Side-chain variants of a nanobody designed against Helicobacter LolA

Target, the outer membrane lipoprotein chaperone LolA: MKKICSFFLIFSSLFGLEINSIRADFTQSIQSQPIAYEGRFVATSPNLAKWEYTTPLKKVVYINANKVIAYEPMLSQVIIKRIEAHLDFIAILQKAKQDLKDPNLYHSKIDNITYTIQLQNNLPERIFYEDSLGEGVVITLKNVVLNQKIPKEEFVFEIPSGIDVIEE

Starting nanobody (VHH): QLQLVESGGGLVQPGGSLRLSCEASGSTSGIVYMAWYRQAPGKQRELVAWILKIGFADYADSVKGRFTISRDNAKNTVYLQMNSLRPEDTAIYYCAADTDDDDDLSDHWGKGTPVTVSS

Modelled complex:
Amino acid sequence: MKKICSFFLIFSSLFGLEINSIRADFTQSIQSQPIAYEGRFVATSPNLAKWEYTTPLKKVVYINANKVIAYEPMLSQVIIKRIEAHLDFIAILQKAKQDLKDPNLYHSKIDNITYTIQLQNNLPERIFYEDSLGEGVVITLKNVVLNQKIPKEEFVFEIPSGIDVIEE
Amino acid sequence: QLQLVESGGGLVQPGGSLRLSCEASGSTSGIVYMAWYRQAPGKQRELVAWILKIGFADYADSVKGRFTISRDNAKNTVYLQMNSLRPEDTAIYYCAADTDDDDDLSDHWGKGTPVTVSS
């Protein structure tokens, strides 16, 4: 009787992360700026995200594919912008390939931006990239929840009455 | 073709310091990050520290507070300042880089520079 050798199937070592939705607390540090931004975010595939900034100023950013809505309640202002670059945060994670040397690092390249994702305990902990202006950015995640069903209503912004709306 | 060349290794007494250098040359534009690894006799190669092009860095727990990685982008050179050296730091130290050329991630290694910490 031949024993089947225990070949661990090494799939292409570069499978992306199995992430279709994410909720987390975040800190965003931009290299040239002295103050870090803090808040919460939620994102789901495809193409939906909401970033709620709480510190230093309150601001909410909704991303729906190539449409960005930024709301600053203290300014009573809404900015609606269409962007050329597709900001799909989930795609950054899904397309990332495991580093050939460090199993806790993953890399993806989207629209000529290279993202490095560092895991801790198999959860995304830090995301590093250089933005389109050449600024180094690190996003640090805490209290990460993956693949929870997120109601689509969380991604819908309704413009409050009396708000200045600027379309760019 | 990317080439990585280490220098600065040698023999040092416990408590001493060494500064390693790694110069990258050739096709450097695709570098995602650079790192130092080490391999002691009879042991697996292990990460010491890594650094991104934009300066973010991290360290293995065993070297935190004693070792510092830094880079000079104009010279495509990465440094490892090793302070408070211990006999267990004895190893061959390898410079490493990952490149990403059109979603083709590949790794590169230098030939290594030996470090011996002994009285």

The site combines a β-sheet surface of LolA, including H107, Q118, R126 and F128, with a highly charged loop running from K97 to D102. In the starting design, the nanobody's CDR2 covers the sheet around LolA F128, CDR1 lies against LolA H107, and CDR3 joins framework residues around LolA K101. Numbering is sequential along each chain and follows no antibody scheme. All structures and effects on binding described here are computed predictions, not experimental measurements. Mutations always refer to the binder, and each variant is compared with the current lead, initially the starting design.

The A96Q and D107Y variant scores far below the starting design. Both original CDR3 residues touch LolA K101, and binder D107 also meets LolA L100. The variant has no reliable modelled placement. Larger side chains may crowd the target lysine, but the two effects cannot be separated.

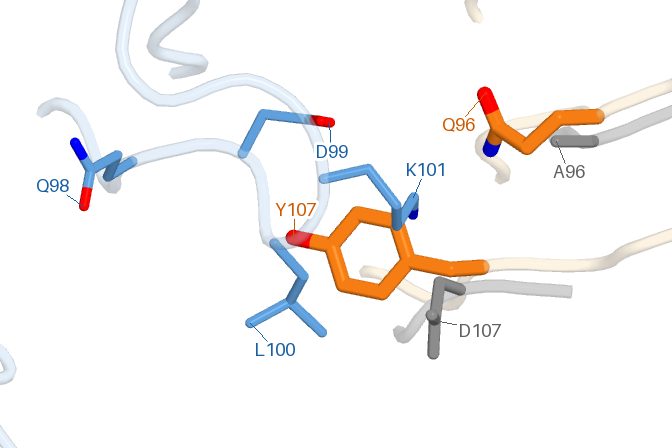
Binder mutations A96Q and D107Y beside LolA Q98 to K101, with old side chains in gray, new ones in orange and target residues in blue. Throughout, dashed lines are the polar contacts of just the one model drawn; only those that persist from model to model count as bonds in the text.

D58E, in CDR2, is predicted to impair binding severely. The aspartate forms a hydrogen bond to LolA Q118 and a salt bridge with LolA R126, whereas the glutamate variant cannot be positioned with confidence. Since the charge is unchanged, the extra methylene probably spoils the local geometry.

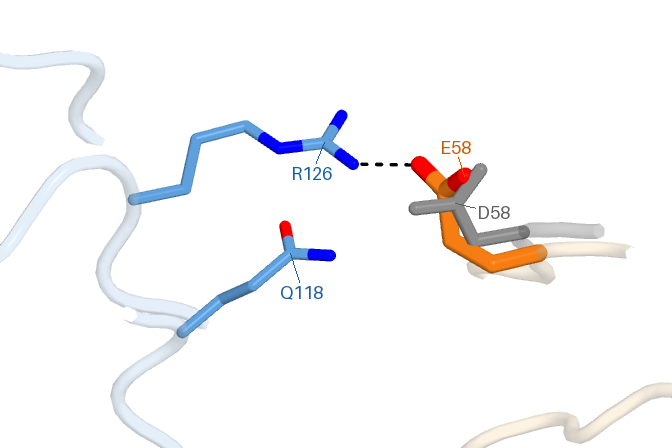
Binder mutation D58E with LolA Q118 and R126.

Combining D58L with D107R also gives a variant far below the current lead, with an uncertain binding mode. Leucine cannot reproduce the polar bonds of binder D58, and arginine would bring a positive charge close to LolA K101. Either change could account for the drop.

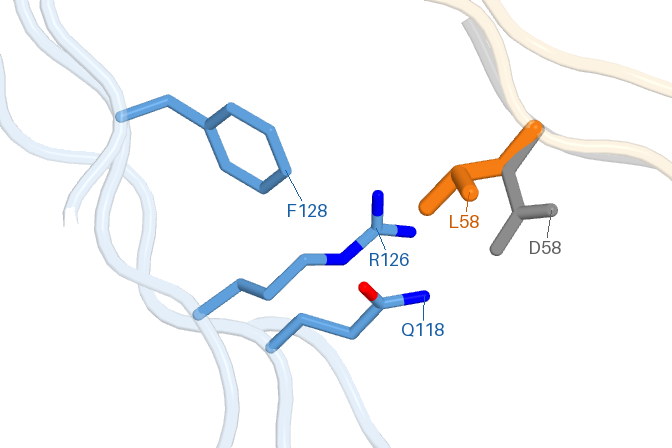
Binder mutation D58L, overlaid on the earlier design's pose, with LolA Q118, R126 and F128.

L52R together with D98N is predicted to impair binding greatly. In the current lead, binder L52 rests on LolA F128, while binder D98 pairs with LolA K101 despite lying near the like-charged LolA D99. No dependable complex emerges for the variant. Plausibly, putting a charge on a hydrophobic patch and removing a salt bridge cost more than any relief from repulsion returns.

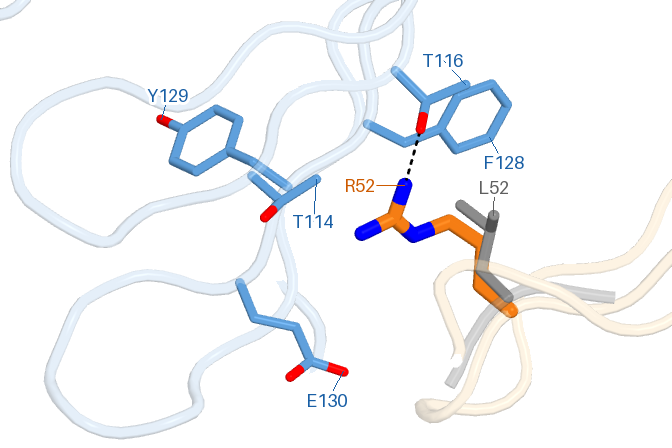
Binder mutation L52R near LolA T114, T116, F128 and E130.

The variant carrying F56Y and L105F scores above the starting design and becomes the current lead. In CDR2, binder F56 lies against LolA F128 and G136 to V138; tyrosine keeps the F128 contact and trades the others for packing and a hydrogen bond with LolA R126. In CDR3, binder F105 retains LolA H107 but loses LolA L100. Binder W50 gains contact with LolA Q118, while binder V32 leaves LolA H107 and binder D58 loses its salt bridge. The new hydroxyl is an attractive explanation, although neither mutation is tested alone.

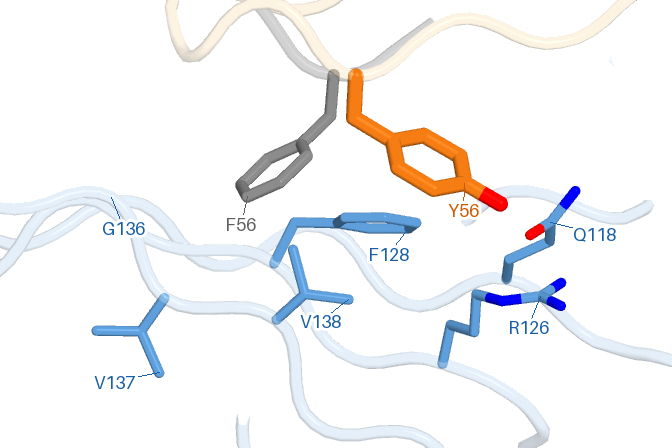
Binder mutation F56Y with LolA Q118, R126, F128 and G136 to V138.

With I54V and D107E added, the design falls far below this lead. Binder I54 sits against LolA F128 and G136, and binder D107 against LolA L100 and K101. The variant's placement is too uncertain to assign new contacts. Both mutations conserve chemical character, which suggests that at least one position is sensitive to side-chain length.

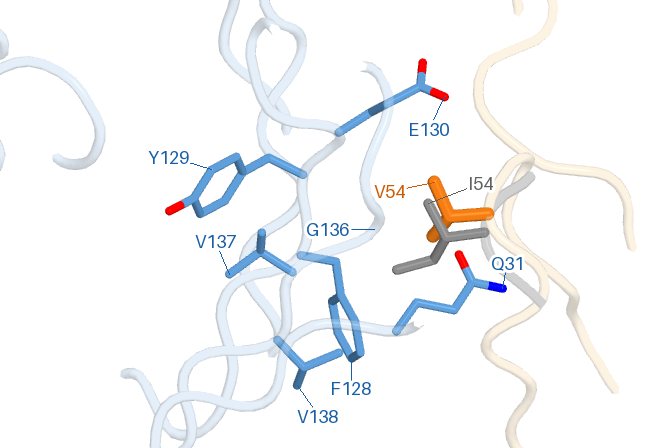
Binder mutation I54V among LolA Q31, F128, E130 and G136.

Y56A paired with D103W is predicted to impair binding. Alanine still touches LolA F128 but gives up both interactions with LolA R126, which again pairs with binder D58. In CDR3, tryptophan preserves the backbone hydrogen bond to LolA K97 and adds contacts with LolA S108 and K109, while binder Y33 loses LolA H107. The added packing may be too little to replace the tyrosine, or the tryptophan may carry its own cost.

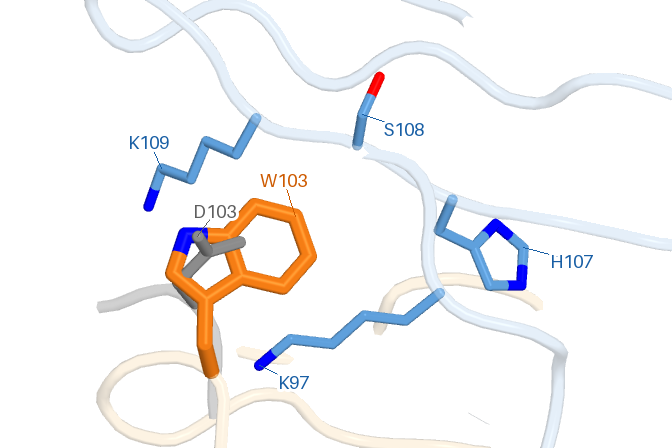
Binder mutation D103W beside LolA K97, H107, S108 and K109.

D100L, in CDR3, scores about level with the current lead and is not retained. The aspartate's hydrogen bond to LolA T114 gives way to leucine packing against LolA H107 and S108. Binder V32 regains LolA H107, binder D98 and F105 both engage LolA L100, and binder W50 loses LolA Q118. These gains and losses appear to cancel.

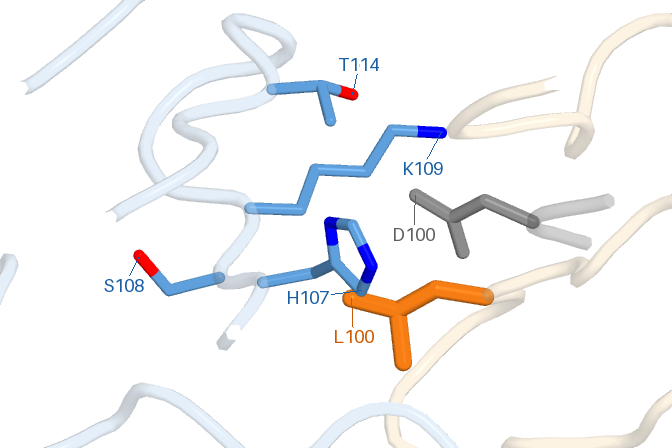
Binder mutation D100L with LolA H107, S108, K109 and T114.

Introducing I54Y and F105W is predicted to impair binding sharply. Binder I54 fits beside LolA F128 and G136, and binder F105 against LolA H107, but the variant adopts no trustworthy orientation. One or both sites may lack room for a larger aromatic group.

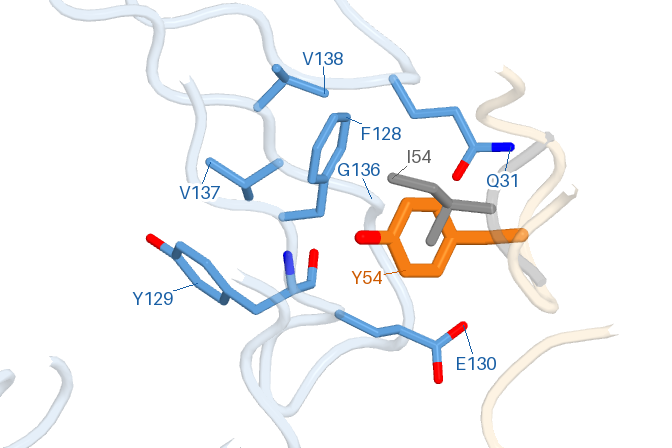
Binder mutation I54Y near LolA Q31, F128, E130 and G136.

The single mutation D107F scores below the current lead. Phenylalanine keeps the aspartate's contact with LolA K101 but not with LolA L100, and binder Y37 and A96 both lose touch with that lysine. Binder W50 also leaves LolA Q118. New contacts, from binder D98 to LolA H107 and binder F105 to LolA K97, do not compensate. A small acidic residue seems better suited to the surroundings of the target lysine.

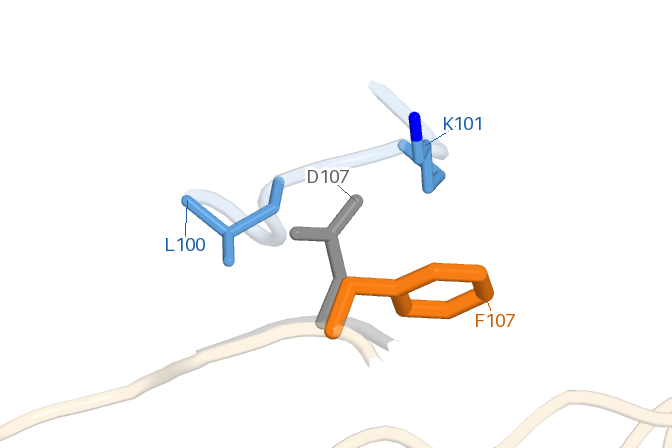
Binder mutation D107F beside LolA L100 and K101.

The Y56D and A96I variant scores far below the current lead, and its complex cannot be modelled with confidence. Aspartate could in principle pair with LolA R126, but it lacks the ring that covers LolA R126 and F128. Isoleucine adds branched bulk where alanine meets LolA K101. Their separate contributions are unresolved.

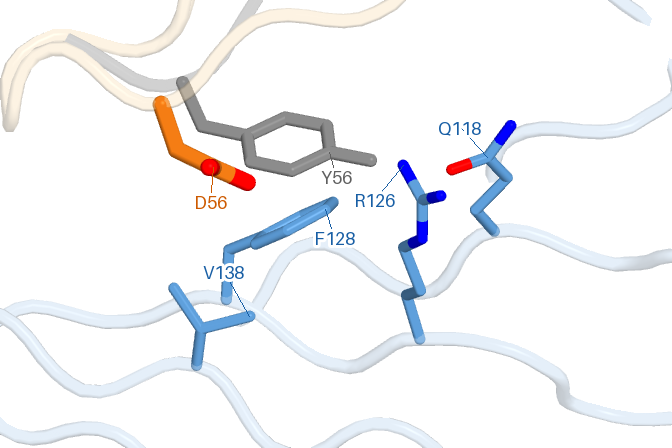
Binder mutation Y56D with LolA Q118, R126, F128 and V138.

K53N combined with S106L is predicted to impair binding. In CDR2, binder K53 forms a salt bridge with LolA E130, which asparagine only grazes. In CDR3, binder S106 brushes LolA L100, and leucine finds no consistent partner. The lost charge pair is the likelier cause, even though binder D100 gains contact with LolA K109 and binder D104 pairs with LolA K97.

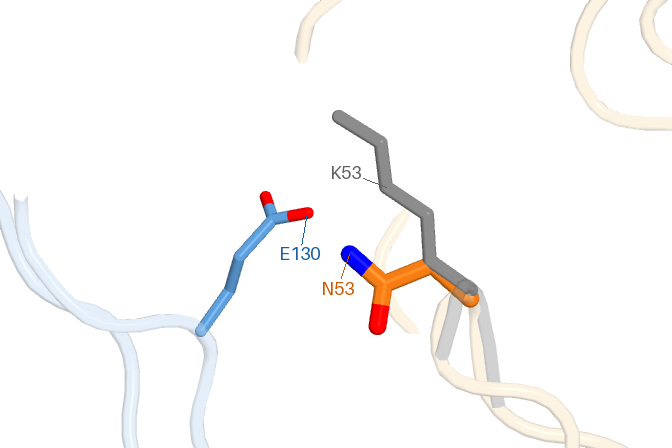
Binder mutation K53N beside LolA E130.

Y33K, in CDR1, is predicted to improve binding and is carried forward. Tyrosine hydrogen-bonds to LolA D99 and lies against LolA D99, L105 and H107. Lysine instead forms salt bridges with LolA D99 and D102, suggesting that a positive charge suits this acidic part of the loop. Binder Y37 gains a hydrogen bond to LolA D102, binder D107 a salt bridge with LolA K101, and binder V32 a contact with LolA H107. Binder W50 loses its packing against LolA Q118 and F128.

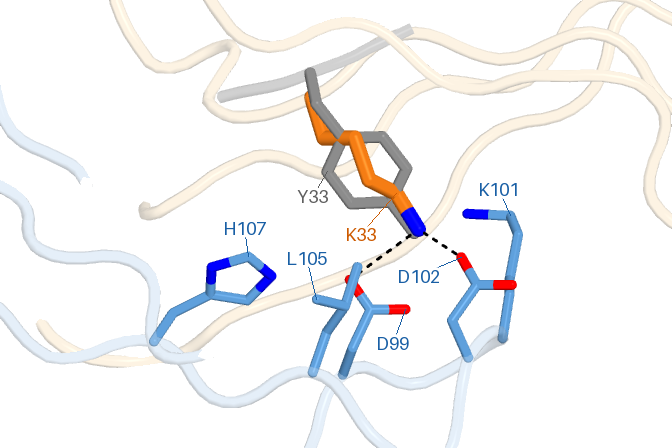
Binder mutation Y33K with LolA D99, K101, D102, L105 and H107.

Made on this background, D100L with F105L scores above the current lead and replaces it. Binder L100 exchanges the aspartate's contacts with LolA K109 and T114 for LolA H107 and S108, the pair previously covered by binder F105. The restored binder L105 reaches LolA K97, D99, L100 and H107. LolA D102 now hydrogen-bonds to binder W50 and releases binder K33 and Y37. Because D100L alone is neutral on the earlier lead, the gain may reflect the two leucines sharing this surface, the return of binder L105 itself, or the presence of binder K33.

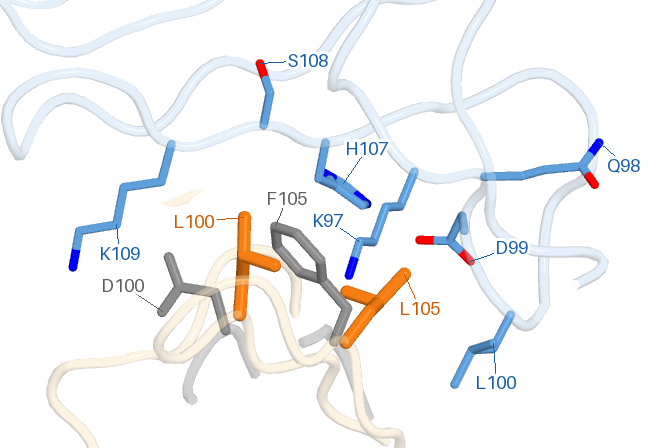
Binder mutations D100L and F105L with LolA K97 to L100 and H107 to K109.

V32S with K33R scores below the current lead. Binder V32 nestles against LolA H107 and T114, which serine scarcely reaches. Arginine keeps the salt bridge with LolA D99 and adds contact with LolA L105, but the hydrogen bond from binder W50 to LolA D102 disappears. Reduced packing, the bulkier cation or both may be responsible.

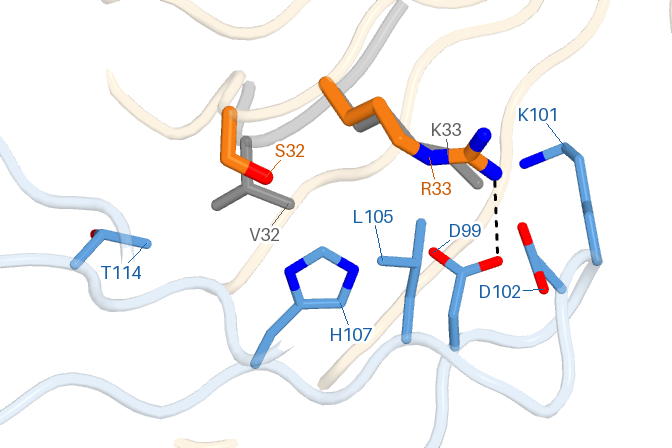
Binder mutations V32S and K33R near LolA D99, D102, L105, H107 and T114.

The best design overall carries Y33K, F56Y and D100L, with binder position 105 back to leucine. It scores far above the starting design, and its interface is predicted with confidence.

Final nanobody: QLQLVESGGGLVQPGGSLRLSCEASGSTSGIVKMAWYRQAPGKQRELVAWILKIGYADYADSVKGRFTISRDNAKNTVYLQMNSLRPEDTAIYYCAADTLDDDDLSDHWGKGTPVTVSS

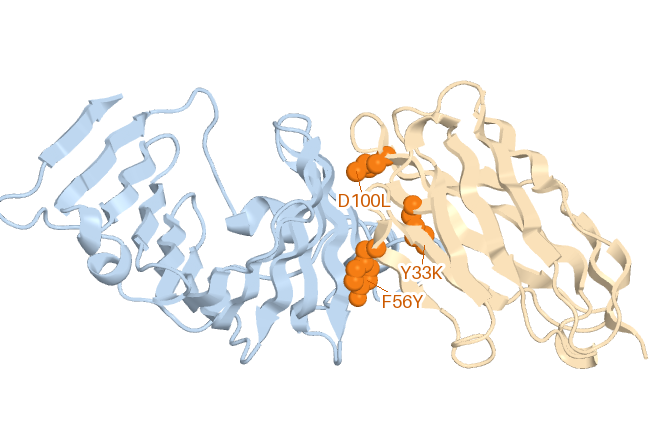
The final complex, with LolA in pale blue, the nanobody in pale orange and side chains that differ from the start as orange spheres.

The predictions favor a binder that complements the charges of the LolA loop and packs closely on the adjoining sheet. At the loop, they favor lysine at binder position 33 facing LolA D99, with binder W50 bonding to LolA D102. LolA K101 is surrounded by the binder's acidic D98 and D107, small A96, and aromatic Y37 and W109. On the sheet, the preferred design sets aliphatic binder L52 and I54 on LolA F128, a tyrosine at binder position 56 across LolA R126 and F128, and binder K53 opposite LolA E130. Around LolA H107, it uses the aliphatic binder residues V32, L100 and L105.

The clearest changes to avoid, each tested alone, are lengthening binder D58 to glutamate and replacing binder D107 with phenylalanine, although D58 has no steady target contact in the final model. Paired mutations argue more tentatively against enlarging binder A96, resizing binder I54, charging binder L52, removing the ring of binder Y56, or neutralizing binder K53 or D98. New contacts and conservative chemistry do not by themselves ensure better predicted binding at this site.